# Changing a minibinder against a YopX domain protein

A tryptophan on a strand, with two more on loops, marks the site on this target, a bacterial YopX protein domain-containing protein. The binder is a 90-residue miniprotein.

Target sequence: MGKKWPTNENIHIGGIFKETFRDECGSSCAFYQVVGKRAKTLVELRPIRGEDFVDETCNLGLGQVLVRPLPGQFFEDAEIITVGVCTPSAIDGRNWLHGRGEDSWRCFSEMRDGEIAHLSGYDGFYAIDKLKKEGKLPS

Starting binder: MSKKEEYLEMARKFMEEKAAQGLSNDEIMVQLVKYLKKNGFKFKFKNGKELTDDELLVFMQVYLLESADGNASKEEFIDIILDFLKKVLR

Predicted complex (target, then binder):
């Protein structure tokens, strides 16, 4: 172990992390909760459910929808992801985690208490349709 | 000289200048990302994902640590970051 990777000491069990996906069709995100730590430098994540919702700030014509993580609501069959730790962001001090091996292209940002994520574009329109079918928005 | 080679030369000169001013590696990386984006550079990772500033800095950090121990000289740091940029510049 000659490399000096950041340690996992400041990453807390139960902490919530977000993975953001962006392309020409819009943006979406997935949420993860820390369920364990391994060695001094690794963190174990499980995906958790999120809840789509709207308020007066959403521009539904642009597919803008809010989404909040639901702590403890794990997907039963989802694989645990082992990730490394980054030095906290030089921009805002936020913790980041990074994927390893075949997941090396993935990174995860810590969500602060009460923080809300956003969907837009195609993924937002899909969420709007789902909310309408659930009776949470007018048809 | 290709457009990419021009960008890499600009990045090298920028990092050398900031290193001569005494900036830390972290300070250099943050300023470099802002400089390159201000000059129209586009950064994409695998699968065409466009990187935010924080994501780019995360992957630079990972690349640096995978390429050298935390004891890299300033010259090694610059070379490693240029190698990373070769992989993510469009």
């Amino acid at each position: 172990m000659g490399k000096k990777w950041p340690t996992n000491e400041n990453i807390h069990i139960g902490g919530i992390f977000k993975e953001t996906f962006r392309d020409e069709c819009g943006s979406s995100c997935a949420f993860y909760q820390v369920v364990g730590k391994r060695a001094k430098t690794l963190v174990e994540l499980r995906p958790i459910r999120g809840e789509d919702f709207v308020d007066e700030t959403c521009n539904l014509g642009l597919g803008q929808v809010l989404v909040r993580p639901l702590p403890g609501q794990f997907f039963e069959d989802a694989e645990i992801i082992t990730v490394g730790v980054c030095t906290p962001s030089a921009i805002d001090g936020r913790n980041w985690l990074h994927g390893r091996g075949e997941d090396s292209w993935r990174c995860f940002s810590e969500m602060r208490d009460g923080e809300i994520a956003h969907l837009s574009g195609y993924d937002g329109f899909y969420a709007i349709d789902k909310l309408k079918k659930e009776g949470k928005l007018p048809s | 000289m290709s457009k990419k080679e021009e960008y890499l030369e600009m990045a090298r000169k920028f990092m050398e200048e900031k290193a001569a001013q005494g900036l830390s590696n972290d300070e250099i990386m943050v300023q470099l990302v802002k400089y390159l984006k201000k000059n129209g550079f586009k950064f994409k990772f695998k699968n065409g994902k466009e990187l935010t500033d924080d994501e780019l800095l995360v992957f630079m950090q990972v690349y640096l640590l995978e390429s050298a121990d935390g004891n890299a000289s300033k010259e090694e740091f610059i070379d490693i970051i240029l190698d990373f940029l070769k992989k993510v510049l469009r």

All structures and outcomes here are model predictions, and experiments might show something different. Each design changes the binder and is compared with the baseline, the best design so far.

## 1. Val58→Gln

Val58, on the binder's third helix, rests against the target's Cys86 and Trp96. What does glutamine do there?

Prediction: Computed binding goes down sharply, and no reliable pose emerges. A longer, polar side chain probably suits this hydrophobic patch poorly, since burying an amide without hydrogen-bond partners is costly.

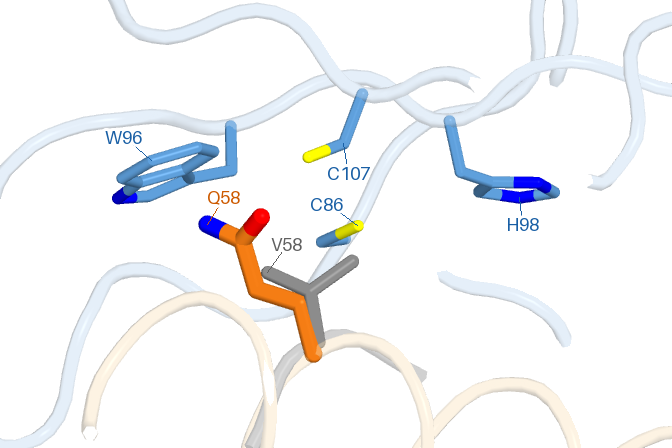
Val58→Gln laid onto the baseline pose by target Cys86, Trp96, His98 and Cys107, with the old side chain gray, the new one orange and the target blue. These views use one predicted model apiece and draw its polar contacts as dashes; the description keeps to bonds found in a majority of the models.

## 2. Glu55→Pro and Leu57→Thr

On the same helix, Glu55 forms a salt bridge with target Arg22 and lies against Trp96 and Cys107, while Leu57 meets target Ile91. How do proline and threonine fare?

Prediction: Computed binding goes down steeply, leaving the complex uncertain. Proline removes the charge and can distort a helix, and threonine offers less hydrophobic surface. Either could be responsible.

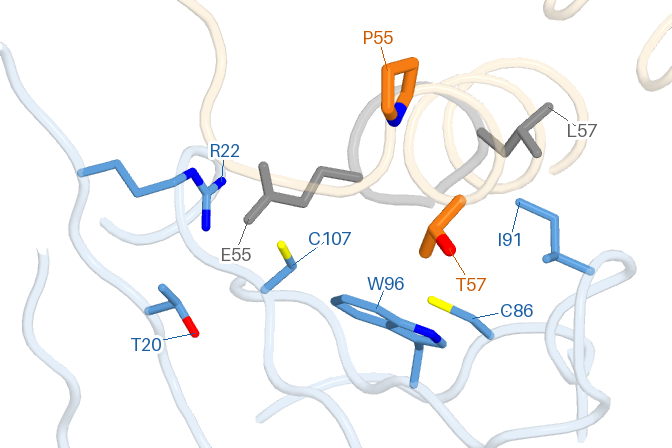
Glu55→Pro and Leu57→Thr overlaid on the baseline pose, near target Arg22, Ile91, Trp96 and Cys107.

## 3. Glu66→Gln and Asp69→Phe

The binder's Glu66, on helix 3, touches target Trp5 and makes a backbone hydrogen bond with Lys3. Asp69, in the following loop, grazes Gly2 and Lys3. What if both become neutral?

Prediction: There is no dependable pose, and computed binding goes far down. The lysine-rich start of the target chain may favor acidic neighbors, though the bulky phenylalanine could also matter.

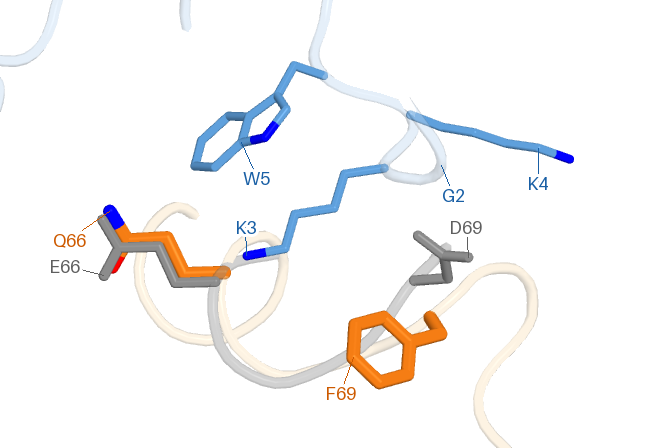
Glu66→Gln and Asp69→Phe overlaid on the baseline pose, beside target Gly2, Lys3, Lys4 and Trp5.

## 4. Glu50→Arg and Phe59→Met

Glu50, in a binder loop, only brushes target Arg22. Phe59, on helix 3, spans target Trp105, Arg106 and Cys107. What follows from arginine and methionine?

Prediction: Computed binding goes down. Met59 keeps only Trp105, and Arg50 still hardly reaches Arg22. The binder's Val58 picks up Cys107, but its Lys49 loses a hydrogen bond to the target's Thr20 backbone. Losing the ring's broad coverage is a plausible cause, though not an isolated one.

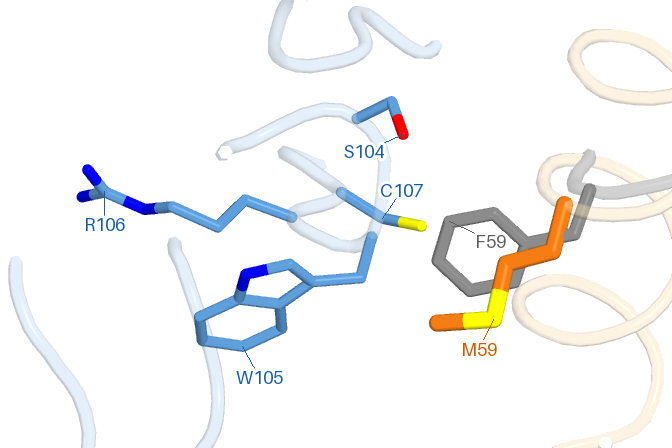
Phe59→Met with target Ser104, Trp105, Arg106 and Cys107.

## 5. Asp54→Gln and Asp69→Glu

The binder's Asp54, on helix 3, hydrogen-bonds to target Ser89, leans on Trp96 and sits near the like-charged Asp92. Asp69 skims Gly2 and Lys3. How do longer side chains fare?

Prediction: A large loss follows: computed binding goes down and the pose is unresolved. Glutamine removes the charge repulsion but may be too long for the Ser89 bond. Glu69 could share the blame.

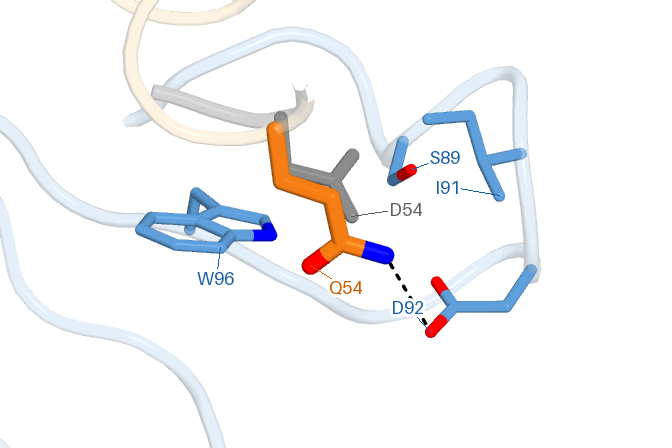
Asp54→Gln with target Ser89, Ile91, Asp92 and Trp96.

## 6. Lys49→Tyr and Asn71→Gln

Lys49, in a binder loop, hydrogen-bonds to the target's Thr20 backbone and lies near the positive Arg22. Asn71, in another loop, has no lasting target contact. What do tyrosine and glutamine bring?

Prediction: Computed binding goes down. Tyr49 lies against Arg22 and hydrogen-bonds to it, while Gln71 makes no steady contact. The Thr20 bond disappears, as does the bond from binder Glu66 to target Lys3, and these losses may outweigh the gains.

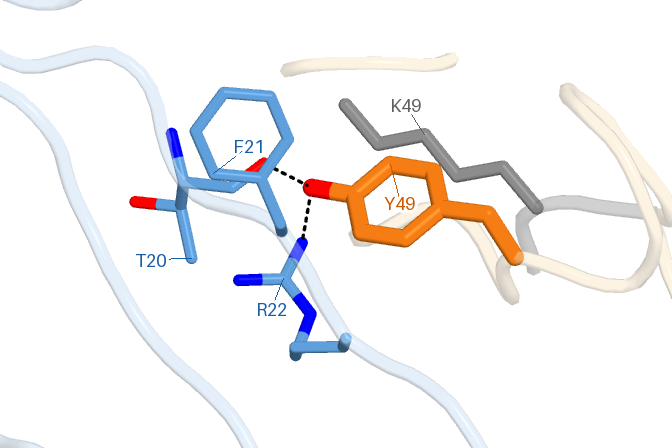
Lys49→Tyr with target Thr20, Phe21 and Arg22.

## 7. Asp53→Glu and Glu66→Arg

On binder helix 3, Asp53 grazes target Ile91, and Glu66 meets Lys3 and Trp5. What happens when the first lengthens and the second reverses charge?

Prediction: Computed binding goes down heavily, with no trustworthy pose. Arginine near the target's Lys3 and Lys4 is the likelier culprit, since like charges repel.

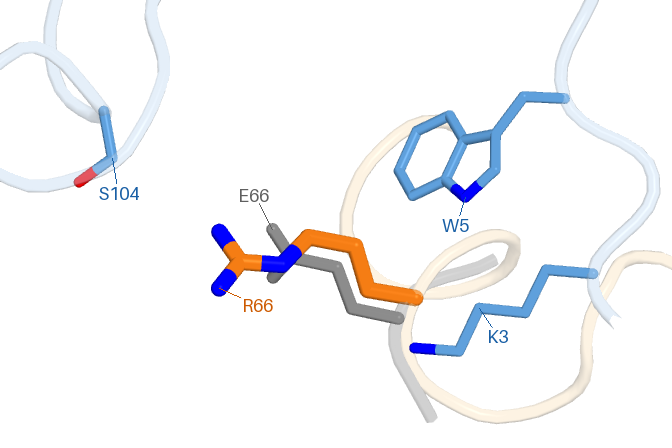
Glu66→Arg overlaid on the baseline pose, with target Lys3, Trp5 and Ser104.

## 8. Glu55→Asp and Glu66→Arg

The binder's Glu55 pairs with target Arg22 and touches Trp96 and Cys107, while Glu66 sits by Lys3 and Trp5. What does a shorter acid at 55 do alongside arginine at 66?

Prediction: No convincing complex forms, and computed binding goes a long way down. Arg66 is common to this loss and the previous one, which strengthens the suspicion against it. Aspartate may also lack the reach of Glu55.

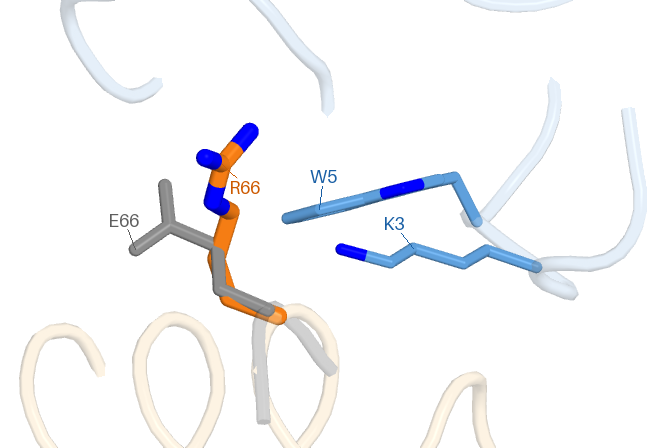
Glu66→Arg overlaid on the baseline pose, with target Lys3 and Trp5.

## 9. Glu50→Lys

The binder's loop residue Glu50 makes only glancing contact with target Arg22. What does lysine alone do?

Prediction: Computed binding holds about level, so the baseline stays. Lys50 gains hydrogen bonding with Arg22, including a backbone-to-backbone bond, and binder Lys49 no longer sits close to that charge. Position 50 apparently does not need an acid.

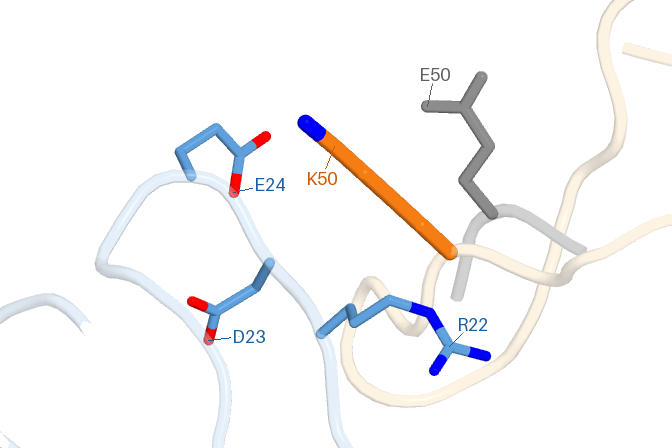
Glu50→Lys with target Arg22, Asp23 and Glu24.

## 10. Glu55→Leu and Phe59→Leu

The binder's Glu55 touches target Arg22, Trp96 and Cys107, and Phe59 covers Trp105 through Cys107. How does leucine serve at both?

Prediction: Down goes computed binding, by a wide margin and without a settled pose. Leucine can neither form a salt bridge nor match a flat aromatic ring, so hydrophobicity alone is probably insufficient for this pair.

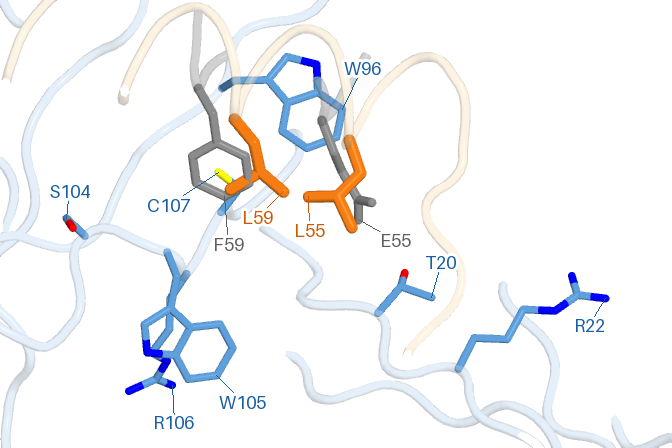
Glu55→Leu and Phe59→Leu with target Arg22, Trp96, Trp105, Arg106 and Cys107.

## 11. Leu65→Tyr

Leu65, on binder helix 3, rests on target Trp5. What does an aromatic ring do here?

Prediction: Computed binding goes down sharply, and the binder's placement becomes uncertain. Tyrosine may be too bulky and rigid for the space beside Trp5.

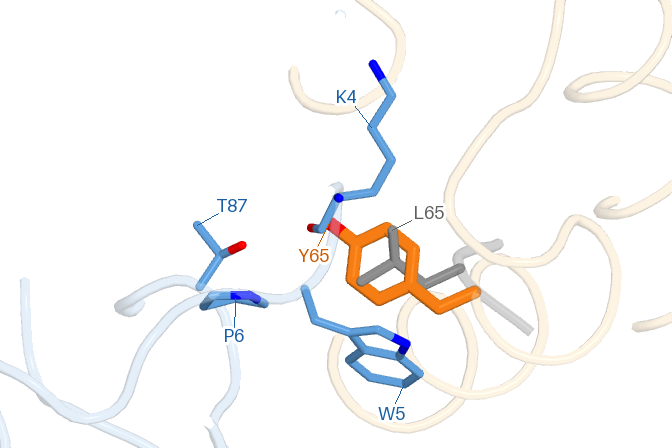
Leu65→Tyr with target Lys4, Trp5, Pro6 and Thr87.

## 12. Glu50→Leu and Asp54→Asn

The binder's Glu50 brushes target Arg22. Asp54 bonds to Ser89, touches Trp96 and neighbors the acidic Asp92. What comes of leucine and asparagine?

Prediction: Computed binding goes up, and both changes enter the baseline. Asn54 keeps Ser89 and Trp96, adds Ile91 and now hydrogen-bonds to Asp92. Leu50 lies against Arg22 and Asp23, bonding backbone to backbone with Arg22. The binder's Lys49 gains target Phe21, while its Gln61 loses Cys86 and a bond to the Thr87 backbone.

Unlike glutamine, asparagine preserves aspartate's length while turning repulsion into a hydrogen bond. That may explain the gain, but Leu50 could contribute too.

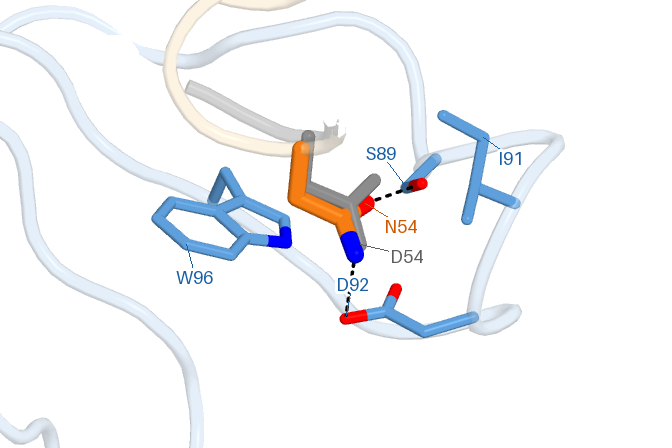
Asp54→Asn with target Ser89, Ile91, Asp92 and Trp96.

## 13. Phe45→Met and Leu65→Met

Phe45, in a binder loop, touches target Trp105, and Leu65 now meets Lys3 and Trp5. How do two methionines fare?

Prediction: This pair sends computed binding up and is carried forward. Met45 retains Trp105, while Met65 extends across Lys3, Lys4 and Trp5. The binder's Asp69 settles against Lys3, and its Lys49 leaves Phe21. A slender, flexible chain may fit at 65 where tyrosine does not, although neither change is tested alone.

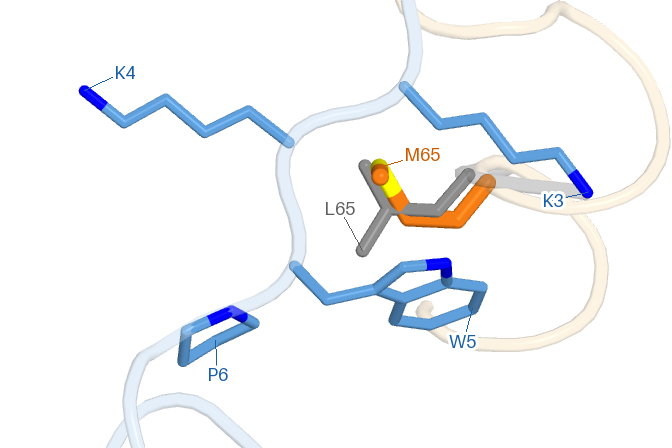
Leu65→Met with target Lys3, Lys4, Trp5 and Pro6.

## 14. Val58→Gln

The binder's Val58 still rests on target Cys86 and Trp96. What does glutamine do in the current baseline?

Prediction: Once more, computed binding goes far down with no reliable pose. The same result in two backgrounds suggests that this patch needs a compact nonpolar partner.

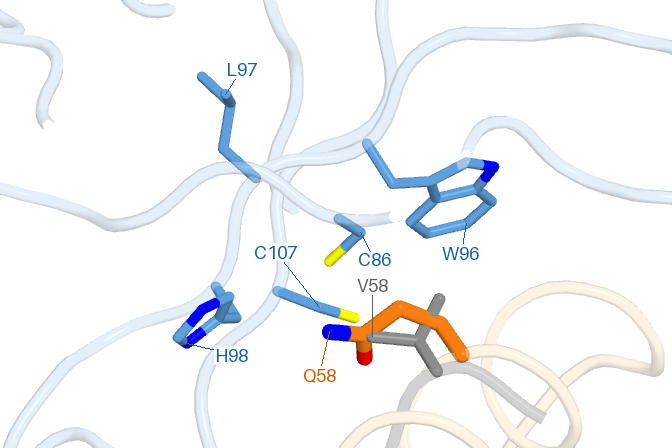
Val58→Gln with target Cys86, Trp96, Leu97, His98 and Cys107.

## 15. Val30→Phe and Glu55→Thr

Val30, on binder helix 2, touches target Ala90. In this baseline, Glu55 lies against Trp96 and Cys107. What follows from enlarging one and shortening the other?

Prediction: Computed binding goes down steeply, and the pose is in doubt. Phenylalanine may crowd Ala90, while threonine lacks glutamate's reach and charge and favors helices less.

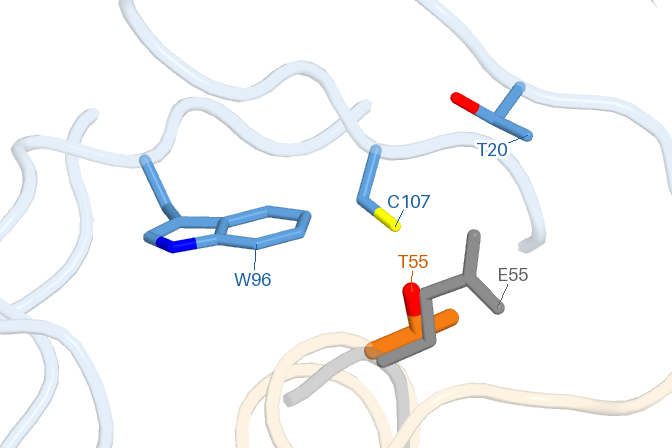
Glu55→Thr overlaid on the baseline pose, with target Thr20, Trp96 and Cys107.

## 16. Glu55→Asp and Asp69→Val

The binder's Glu55 contacts target Trp96 and Cys107, and Asp69 rests against Lys3. How do aspartate and valine compare?

Prediction: The drop is large, with computed binding going down and no credible pose remaining. Aspartate keeps the charge at 55, so length may matter there, but valine also removes an acid beside Lys3.

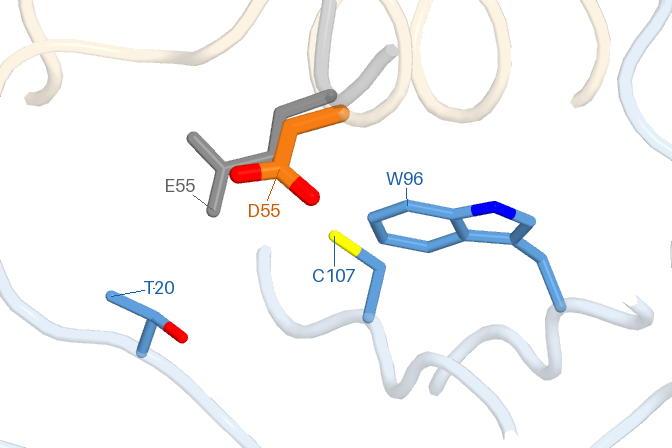
Glu55→Asp overlaid on the baseline pose, with target Thr20, Trp96 and Cys107.

## 17. Asp53→Glu

Asp53, on binder helix 3, only skims target Ile91. What does glutamate do on its own?

Prediction: Computed binding goes up, making this the new baseline. Glu53 still just grazes Ile91, so its contacts do not explain the gain. Farther off, binder Asn71 gains a hydrogen bond to the target's Met1 backbone. Glutamate's greater preference for helices may help, and the result points further toward Arg66 as the problem in design 7.

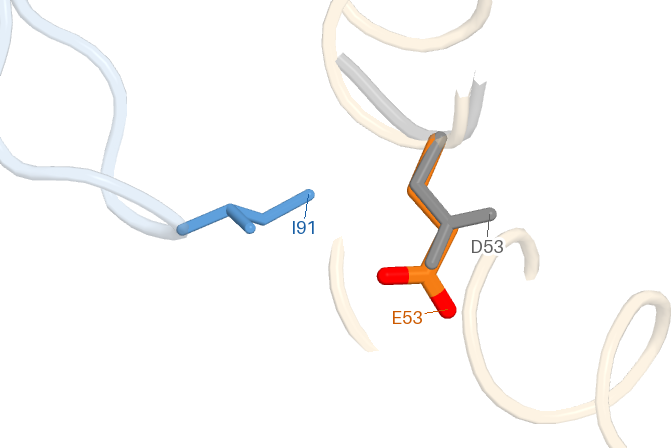
Asp53→Glu with target Ile91.

## What does this target want from a binder?

Design 17 is the best overall, carrying Phe45→Met, Glu50→Leu, Asp53→Glu, Asp54→Asn and Leu65→Met. Its computed binding is far above the starting binder's, and its interface is confidently modelled.

Final binder: MSKKEEYLEMARKFMEEKAAQGLSNDEIMVQLVKYLKKNGFKFKMKNGKLLTENELLVFMQVYLMESADGNASKEEFIDIILDFLKKVLR

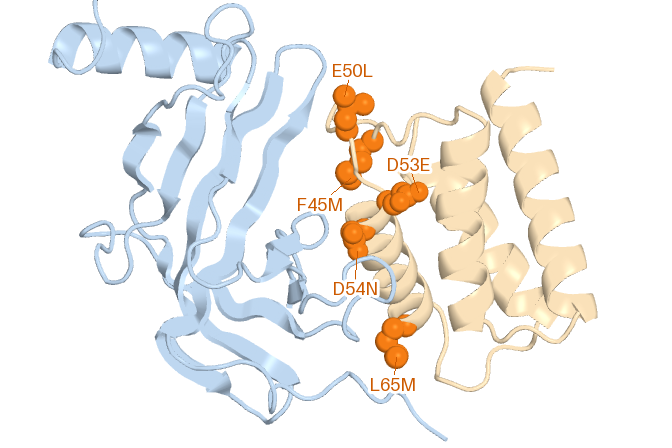
The final complex, with the target pale blue, the binder pale orange and the changed side chains as orange spheres.

The predictions favor an interface carried by binder helix 3. It has a small hydrophobic Val58 against target Cys86 and Trp96, an aromatic Phe59 across Trp105 to Cys107, and Leu57 and Val62 on Ile91 and His98. Beside these, they favor a short, neutral Asn54 bonding to target Ser89 and Asp92, and a full-length Glu55 pairing with Arg22. Every design that replaces Glu55 does far worse, though each carries a second change.

Toward the edges, the favored binder has a flexible Met65 and acidic Glu66 and Asp69 along the start of the target chain, Lys49 bonding to Thr20, Leu50 against Arg22, and glutamate at 53. Its Met45, Phe84 and Val88 gather on target Trp105, and its Lys44 pairs with Glu24.

The predictions argue most directly against glutamine at binder position 58 and tyrosine at 65. Paired changes also caution against a positive charge at 66, a longer amide at 54, losing the ring at 59, and shortening or neutralizing Glu55.